# A nanobody against a HEPN domain-containing protein

Target, a HEPN domain-containing protein from the Microgenomates group (possibly one domain of it): MNTYISLSSLAMDLDRVSLGLYRKSYKMADRFTQEALKRKKEIDTRKVKPYVAKLLDDMERSLQSRDYVRKAEDALMYSTLFQNAALKSK

Starting nanobody: EVQLVESGGGLVQAGESLRLSCAASGSSLSNRAVGWYRQPPGKQREGVAAIMTTGVLIYAESVKGRFAISKANAKNTVYLQMNSLRPEDTAVYYCKVIKNGQHYWGQGTQVTVSS

Here is the predicted structure of the unmutated complex.
């Protein structure tokens, strides 16, 4: 899976995590949290800049938060950062 | 509705510094994720710096060590201190805040760095 597709899909997973949390659809939020973590594991860190690798680690840590409002806000911010990184990887 | 107003842009020479401000109204910036983005001429918008709700600071590789993001909650304002400016830092700079699942962007402030 190429880097653009992987990072863009991760951004979409994070949007859905945030949406699930804001709507109190916690089953949805949990599902897309797991999808985001699975996609992080699939990204070849040798093919991304160090900045992106650090974003992936920071994002994973943020998804462990028990503060759902903060988790939802951070997920949207990471989504934007990953979408920007995806566009630059073309 | 959250409103964001950027200021502090302008024309400077390479090596100089600028401080951008982003004043927020309609919501407190306390415990909110905030960030600075830029759009260089003819290029796509890119992330520059962010403060996450956890306090984690994020910097793009190209600005790390030169730029510093900060937040003054008492003034409901986010800053971007830009040191050692280079011509490639030329862009329209935008701040962003997320509230209740919505993205709020400022109108942008032009930064032009001449050699």
């Amino acid at each position: 899976m190429n880097t653009y597709i992987s990072l863009s899909s991760l951004a979409m997973d994070l949007d859905r995590v945030s949406l699930g949390l804001y709507r109190k659809s916690y089953k949805m939020a949990d599902r897309f949290t797991q999808e985001a973590l699975k996609r992080k594991k699939e990204i070849d860190t040798r093919k991304v800049k160090p900045y992106v690798a650090k974003l992936l680690d920071d994002m994973e840590r943020s998804l462990q938060s028990r503060d759902y409002v903060r988790k939802a806000e951070d997920a949207l911010m990471y989504s934007t950062l990953f979408q920007n990184a995806a566009l630059k990887s073309k | 509705e959250v409103q964001l107003v950027e200021s502090g842009g302008g024309l400077v020479q390479a090596g100089e510094s600028l401080r951008l401000s982003c004043a927020a109204s309609g919501s407190s910036l306390s415990n909110r994720a905030v960030g600075w983005y830029r759009q260089p001429p003819g290029k796509q918008r890119e992330g520059v710096a962010a403060i996450m709700t956890t306090g984690v600071l994020i910097y793009a590789e190209s600005v790390k060590g030169r730029f510093a993001i900060s937040k003054a909650n008492a003034k409901n304002t986010v800053y971007l201190q830009m040191n050692s400016l280079r011509p490639e830092d030329t862009a329209v700079y935008y701040c962003k805040v997320i509230k209740n699942g919505q993205h709020y962007w400022g109108q942008g402030t032009q930064v032009t760095v001449s050699s």

The site lay on the target's helices, where Leu76, Met77, Tyr78 and Leu81 formed a nonpolar patch beside the acidic Glu73 and Asp74. The nanobody covered it with all three CDR loops and part of its framework. Numbering is sequential along each chain, not by an antibody scheme. Nothing was measured: all structures and outcomes here are computed predictions.

## The loops around the central patch

Trial 1. When Asn31Glu/Gly35Leu/Thr53Leu/Gly101Phe was introduced, the predicted complex was far weaker than with the starting design. No reliable pose emerged, so the cause was unclear. Leucine could not replace the side-chain hydrogen bond from binder Thr53 to target Asp74, and the new bulk elsewhere may also have mattered.

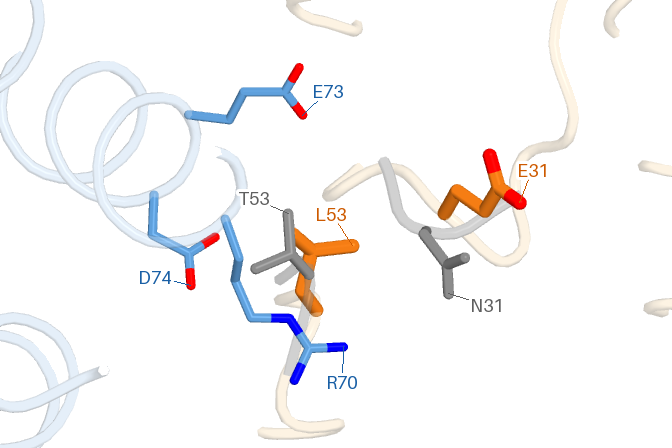
Thr53Leu and Asn31Glu near target Arg70, Glu73 and Asp74, with old side chains gray, new ones orange and target residues blue. Each close-up shows one of several predicted models, with close polar atoms joined by dashes; the discussion ignores those that don't recur across predictions.

Trial 2. The predicted binding call for Arg32Tyr/Lys96Arg was a large loss, with no trustworthy pose. Binder Arg32 had formed a salt bridge with target Glu73, while Lys96 had lain against target Met77 and hydrogen-bonded to Thr80. Arginine's broad charged tip may have fitted poorly there, though the mutations were not separated.

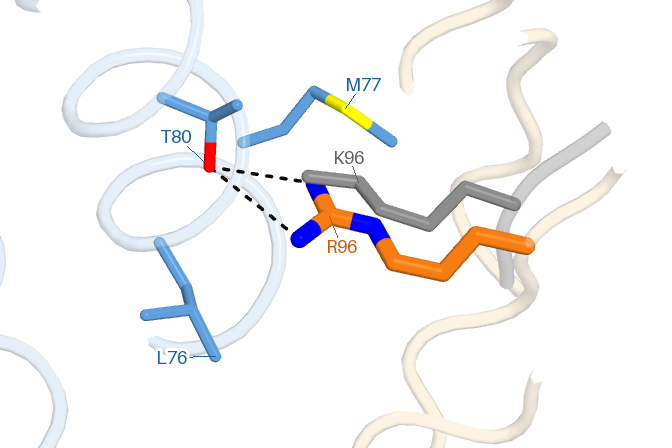
Lys96Arg beside target Leu76, Met77 and Thr80.

Trial 3. Computed for Ile98Phe: much weaker binding. This CDR3 isoleucine had nestled against target Glu73, Leu76 and Met77. The variant could not be placed with confidence, suggesting too little room for an aromatic ring.

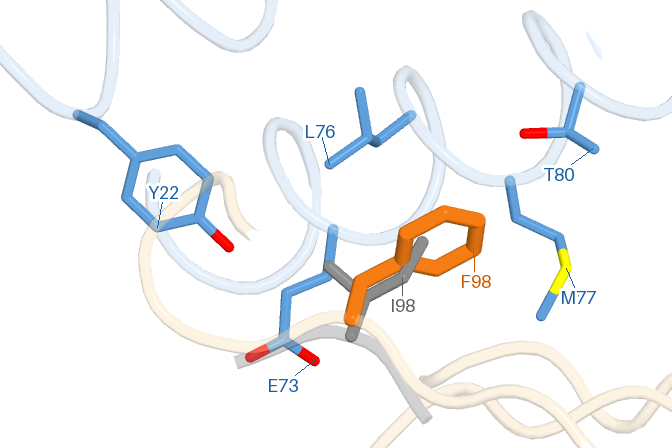
Ile98Phe among target Glu73, Leu76, Met77 and Thr80.

Trial 4. The modelled interaction of the Arg32Lys/Gly101Asp variant suffered badly, and its pose was uncertain. Lysine kept the charge that had paired with target Glu73. Aspartate, however, put a negative charge where binder Gly101 had made a backbone hydrogen bond to target Tyr22, perhaps too near the target's Asp15. Either mutation could have been responsible.

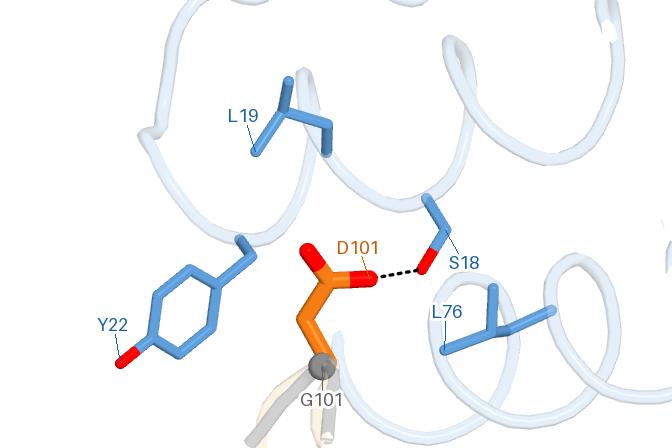
Gly101Asp near target Ser18, Leu19, Tyr22 and Leu76.

Trial 5. In brief, the prediction for Ile58Arg was far worse. This CDR2 isoleucine had rested on target Leu55. No dependable pose remained, plausibly because a long charged side chain suited that nonpolar contact poorly.

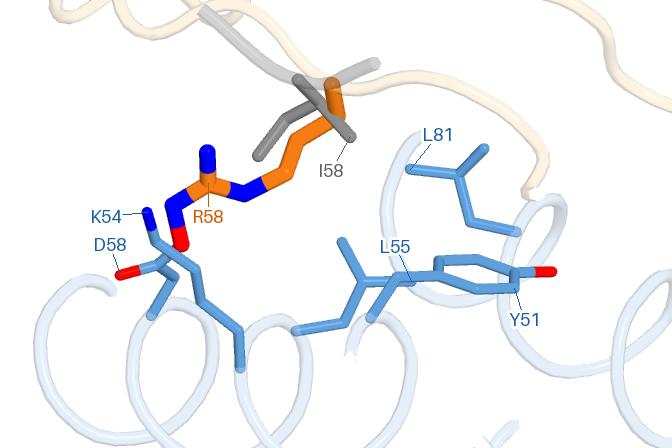
Ile58Arg near target Tyr51, Lys54, Leu55 and Leu81.

Trial 6. With Val56Tyr/Ile98Lys, the modelled complex was much weaker and had no clear geometry. Binder Val56 had only grazed target Asp58. The likelier problem was lysine's charge against target Leu76 and Met77, despite nearby Glu73. The starting sequence remained the best design so far.

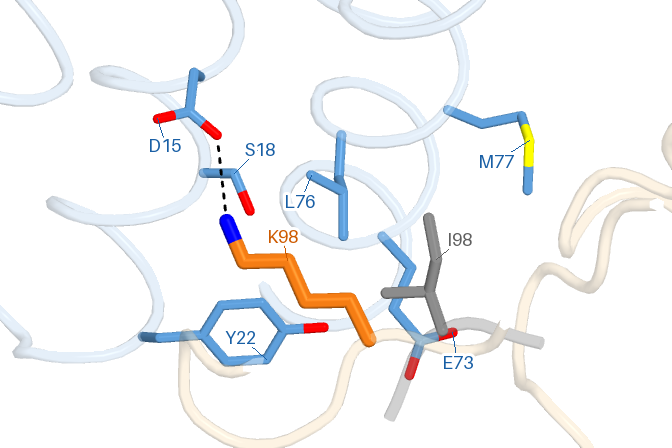
Ile98Lys near target Glu73, Leu76 and Met77.

## CDR3 and the contacts along the acidic pair

Trial 7. The computed call for Gly101His/Gln102Arg was a gain, and the pair was carried forward. Glycine had offered only its backbone, whereas histidine lay against target Asp15, Ser18, Leu19, Tyr22 and Leu76 and hydrogen-bonded to Ser18. A polar ring seemed well suited to this mixed surface. Binder Arg102 merely brushed target Leu76, so histidine was the likelier contributor, although it was not tested alone.

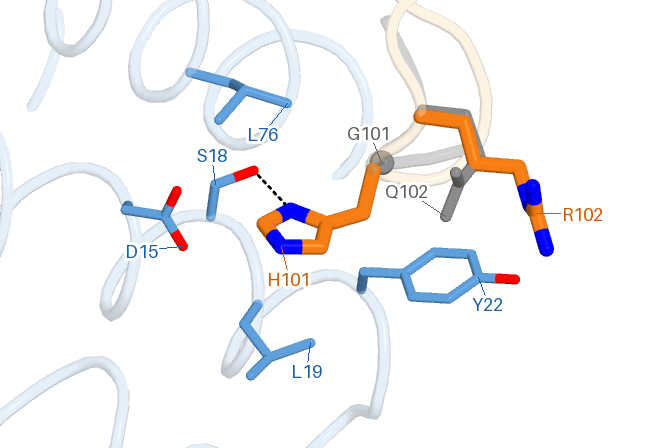
Gly101His and Gln102Arg by target Asp15, Ser18, Leu19, Tyr22 and Leu76.

Trial 8. Computed for Thr54Ser: essentially unaltered binding, so it was not kept. Both side chains made only glancing contact with target Asp74, and the threonine's methyl group apparently added little.

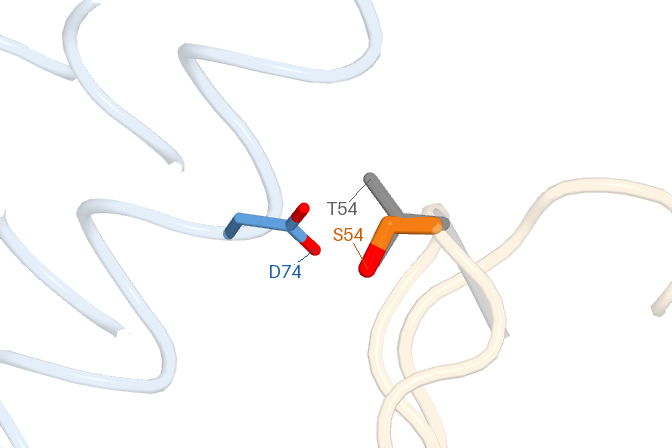
Thr54Ser beside target Asp74.

Trial 9. The predicted interaction of the Arg32Leu/Val34Ile variant suffered, and it was dropped. Leucine gave up the salt bridge to target Glu73 without forming any steady contact in its place. Ile34, like valine, scarcely reached target Met77, and binder His101 lost its packing on target Asp15. The uncompensated losses may explain the result, but neither mutation was isolated.

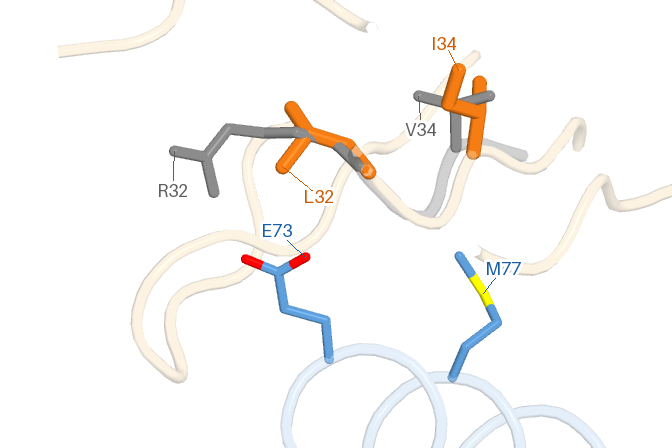
Arg32Leu and Val34Ile near target Glu73 and Met77.

Trial 10. In a word, Ile98Val was predicted to be better, and it became the best design so far. Valine kept the contacts with target Glu73, Leu76 and Met77, while binder Arg32 gained packing against Glu73. Removing a carbon may have let the loops settle closer, consistent with the cramped space suggested by phenylalanine.

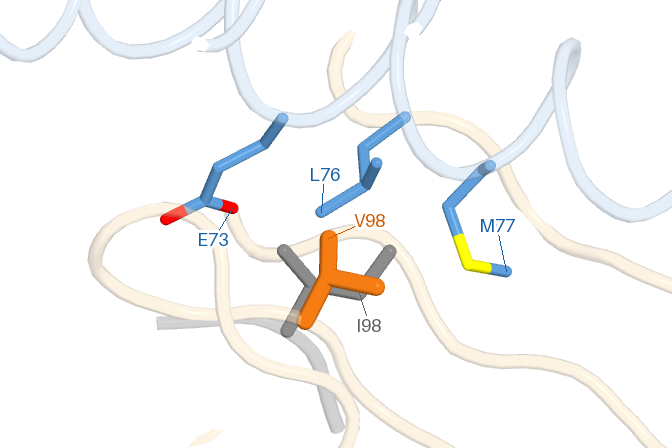
Ile98Val against target Glu73, Leu76 and Met77.

Trial 11. When His101Ser/Arg102Gln was introduced, the predicted complex was about as tight as before, and the pair was not adopted. Serine hydrogen-bonded to target Ser18 and touched Leu19 and Tyr22, but lacked histidine's contacts with Asp15 and Leu76. Binder residue 102 stayed peripheral. A small polar side chain at 101 apparently supplied enough.

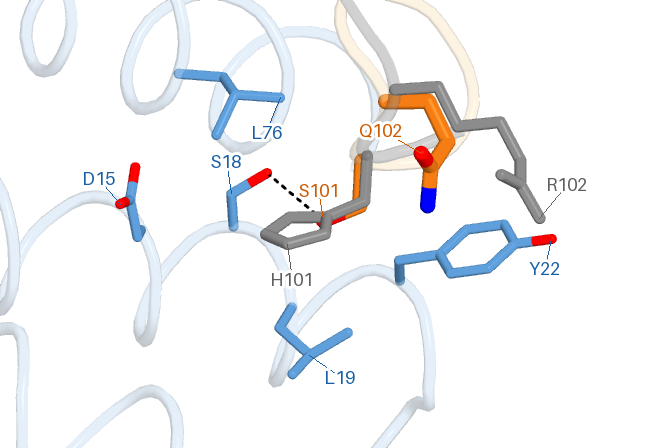
His101Ser and Arg102Gln near target Asp15, Ser18, Leu19 and Tyr22.

Trial 12. The predicted binding call for Arg32Tyr/Ala33Pro was a gain, and both were kept. Tyrosine lay against target Glu73 without the salt bridge, and proline extended alanine's contact with target Met77 to Glu73. Binder Asn100 gained a backbone hydrogen bond to target Glu73, while Asn31 lost its packing on target Arg70. Proline may have stiffened CDR1 in a useful shape. Tyrosine's acceptability here also cast suspicion on Lys96Arg in trial 2, though the backgrounds differed.

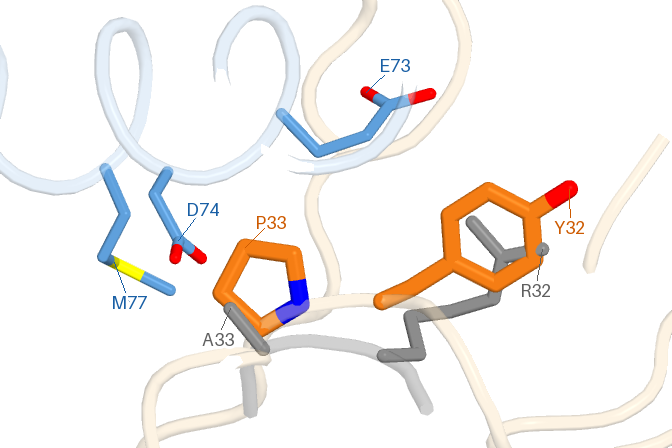
Ala33Pro and Arg32Tyr by target Glu73, Asp74 and Met77.

## CDR2 and the surfaces around Met77

Trial 13. Computed for Met52Gly: weaker binding, so methionine stayed. It had spread across target Asp74, Met77 and Tyr78, whereas glycine only skimmed the first two. Binder Ile58 picked up target Met77 and Leu81, but Val98 lost Met77. The rearrangement apparently could not make up for the missing side chain.

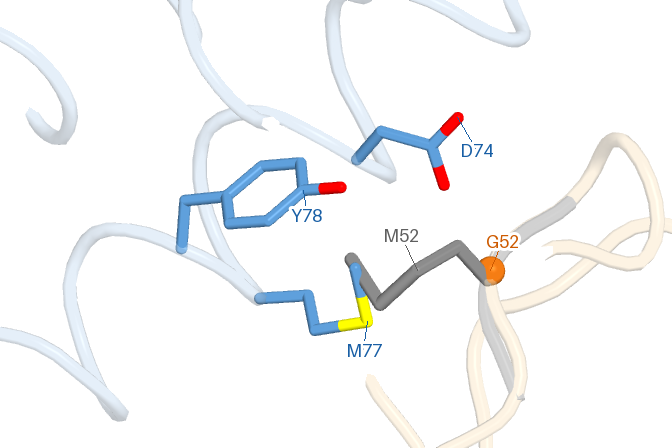
Met52Gly over target Asp74, Met77 and Tyr78.

Trial 14. The modelled interaction of the Met52Tyr/Thr53Arg/Ile58Val/Val98Ala variant suffered severely, leaving no credible pose. The mutations replaced a flexible methionine with a rigid ring, removed the hydroxyl at target Asp74 and shortened nonpolar side chains facing target Leu55 and Leu76. No single cause could be assigned.

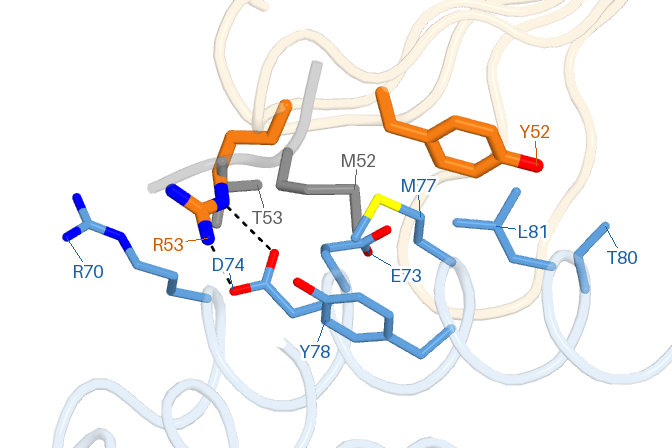
Thr53Arg and Met52Tyr near target Arg70, Asp74, Met77 and Tyr78.

Trial 15. Summed up, the prediction for Val56His/His101Trp was neutral, and neither was kept. Binder His56 packed against target Asp58 and hydrogen-bonded to it. Trp101 covered much the same surface as histidine, retaining the hydrogen bond to the backbone of target Asp15 but losing the one to its side chain. The effects may have cancelled or both been small.

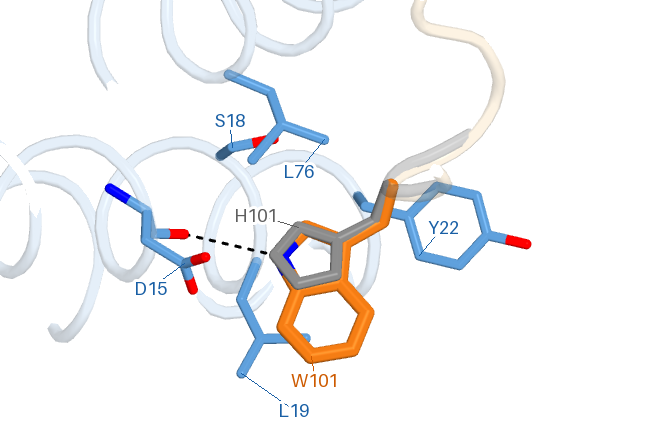
His101Trp against target Asp15, Ser18, Leu19, Tyr22 and Leu76.

Trial 16. When Tyr59Lys/Lys96Met/Lys99Arg/Asn100Met was introduced, the predicted complex was tighter, and this became the best design so far. Met96 lost lysine's hydrogen bond to target Thr80 but still packed against Met77 and Thr80, and binder His103 gained contact with Thr80. Met100 preserved the contacts with target Tyr22 and Glu73, while binder residues 59 and 99 stayed marginal. Removing a charge beside target Met77 plausibly helped, but the credit belonged to the set.

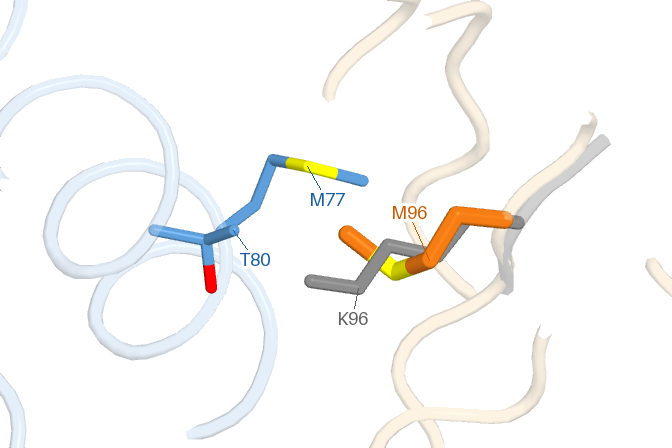
Lys96Met against target Met77 and Thr80.

Trial 17. The computed call for Gly35Pro/Thr54Ala was a large loss, and the pair was discarded. Proline pressed on target Met77, while Ala54 remained marginal at Asp74. Binder Asn31, Val56 and Leu57 gained contacts with target Arg70, Asp58 and Lys54, respectively, but framework Tyr37 came away from target Met77, Thr80 and Leu81. Proline may have distorted its strand or wedged the surfaces apart.

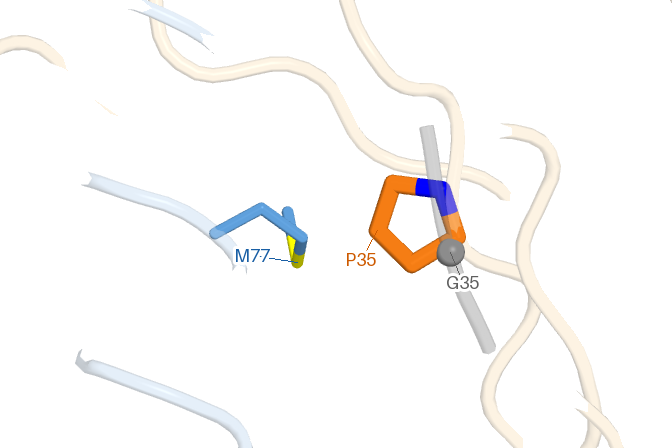
Gly35Pro beside target Met77.

Trial 18. Computed for Tyr32Ile: about the same binding, so tyrosine stayed. Isoleucine made only light contact with target Glu73, and binder Val56 gained packing on target Asp58. With Pro33 present, position 32 seemed to need neither a charge nor a ring.

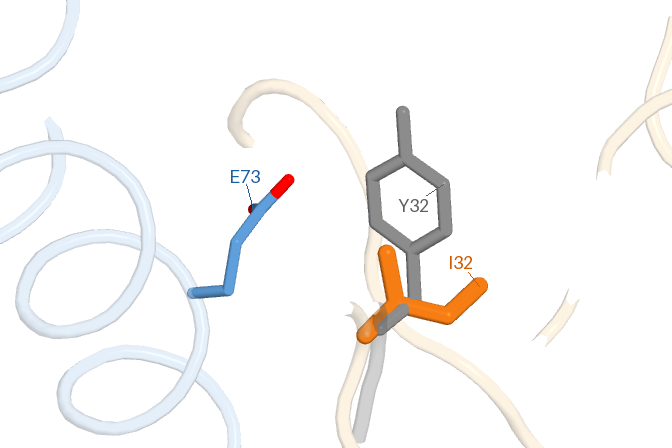
Tyr32Ile beside target Glu73.

## The interface as a whole

The best design overall came from trial 16 and carried Arg32Tyr/Ala33Pro/Tyr59Lys/Lys96Met/Ile98Val/Lys99Arg/Asn100Met/Gly101His/Gln102Arg. It was predicted to bind far better than the start, with a confidently modelled interface.

Final nanobody: EVQLVESGGGLVQAGESLRLSCAASGSSLSNYPVGWYRQPPGKQREGVAAIMTTGVLIKAESVKGRFAISKANAKNTVYLQMNSLRPEDTAVYYCMVVRMHRHYWGQGTQVTVSS

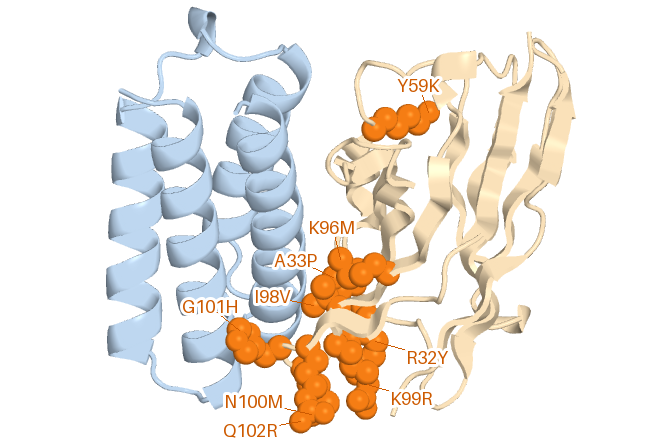
The final complex, with the target pale blue, the binder pale orange and side chains that differ from the start as orange spheres.

The predictions favored close nonpolar packing around target Met77, supplied by binder Pro33, Tyr37, Met52, Met96 and Val98, with Ile58 covering target Leu55 and Leu81. The clearest single-mutation evidence favored a compact branched side chain at 98, a substantial one at 52 and a nonpolar one at 58.

Around that core, the favored design kept binder Thr53 hydrogen-bonded to target Asp74 and framework Glu46 paired with target Lys88, although neither was tested alone. Binder position 101 suited an uncharged hydrogen-bonding side chain facing target Ser18 and Tyr22, with histidine, serine and tryptophan all accommodated. A salt bridge to target Glu73 was dispensable alongside Pro33.

The predictions argued against phenylalanine at 98, arginine at 58 and glycine at 52. Less certainly, since they came with other mutations, they disfavored charge at 98, arginine at 96, aspartate at 101, and replacing Gly35 or Thr53. New contacts at the rim did not appear to compensate for losing Tyr37's hold on the central patch.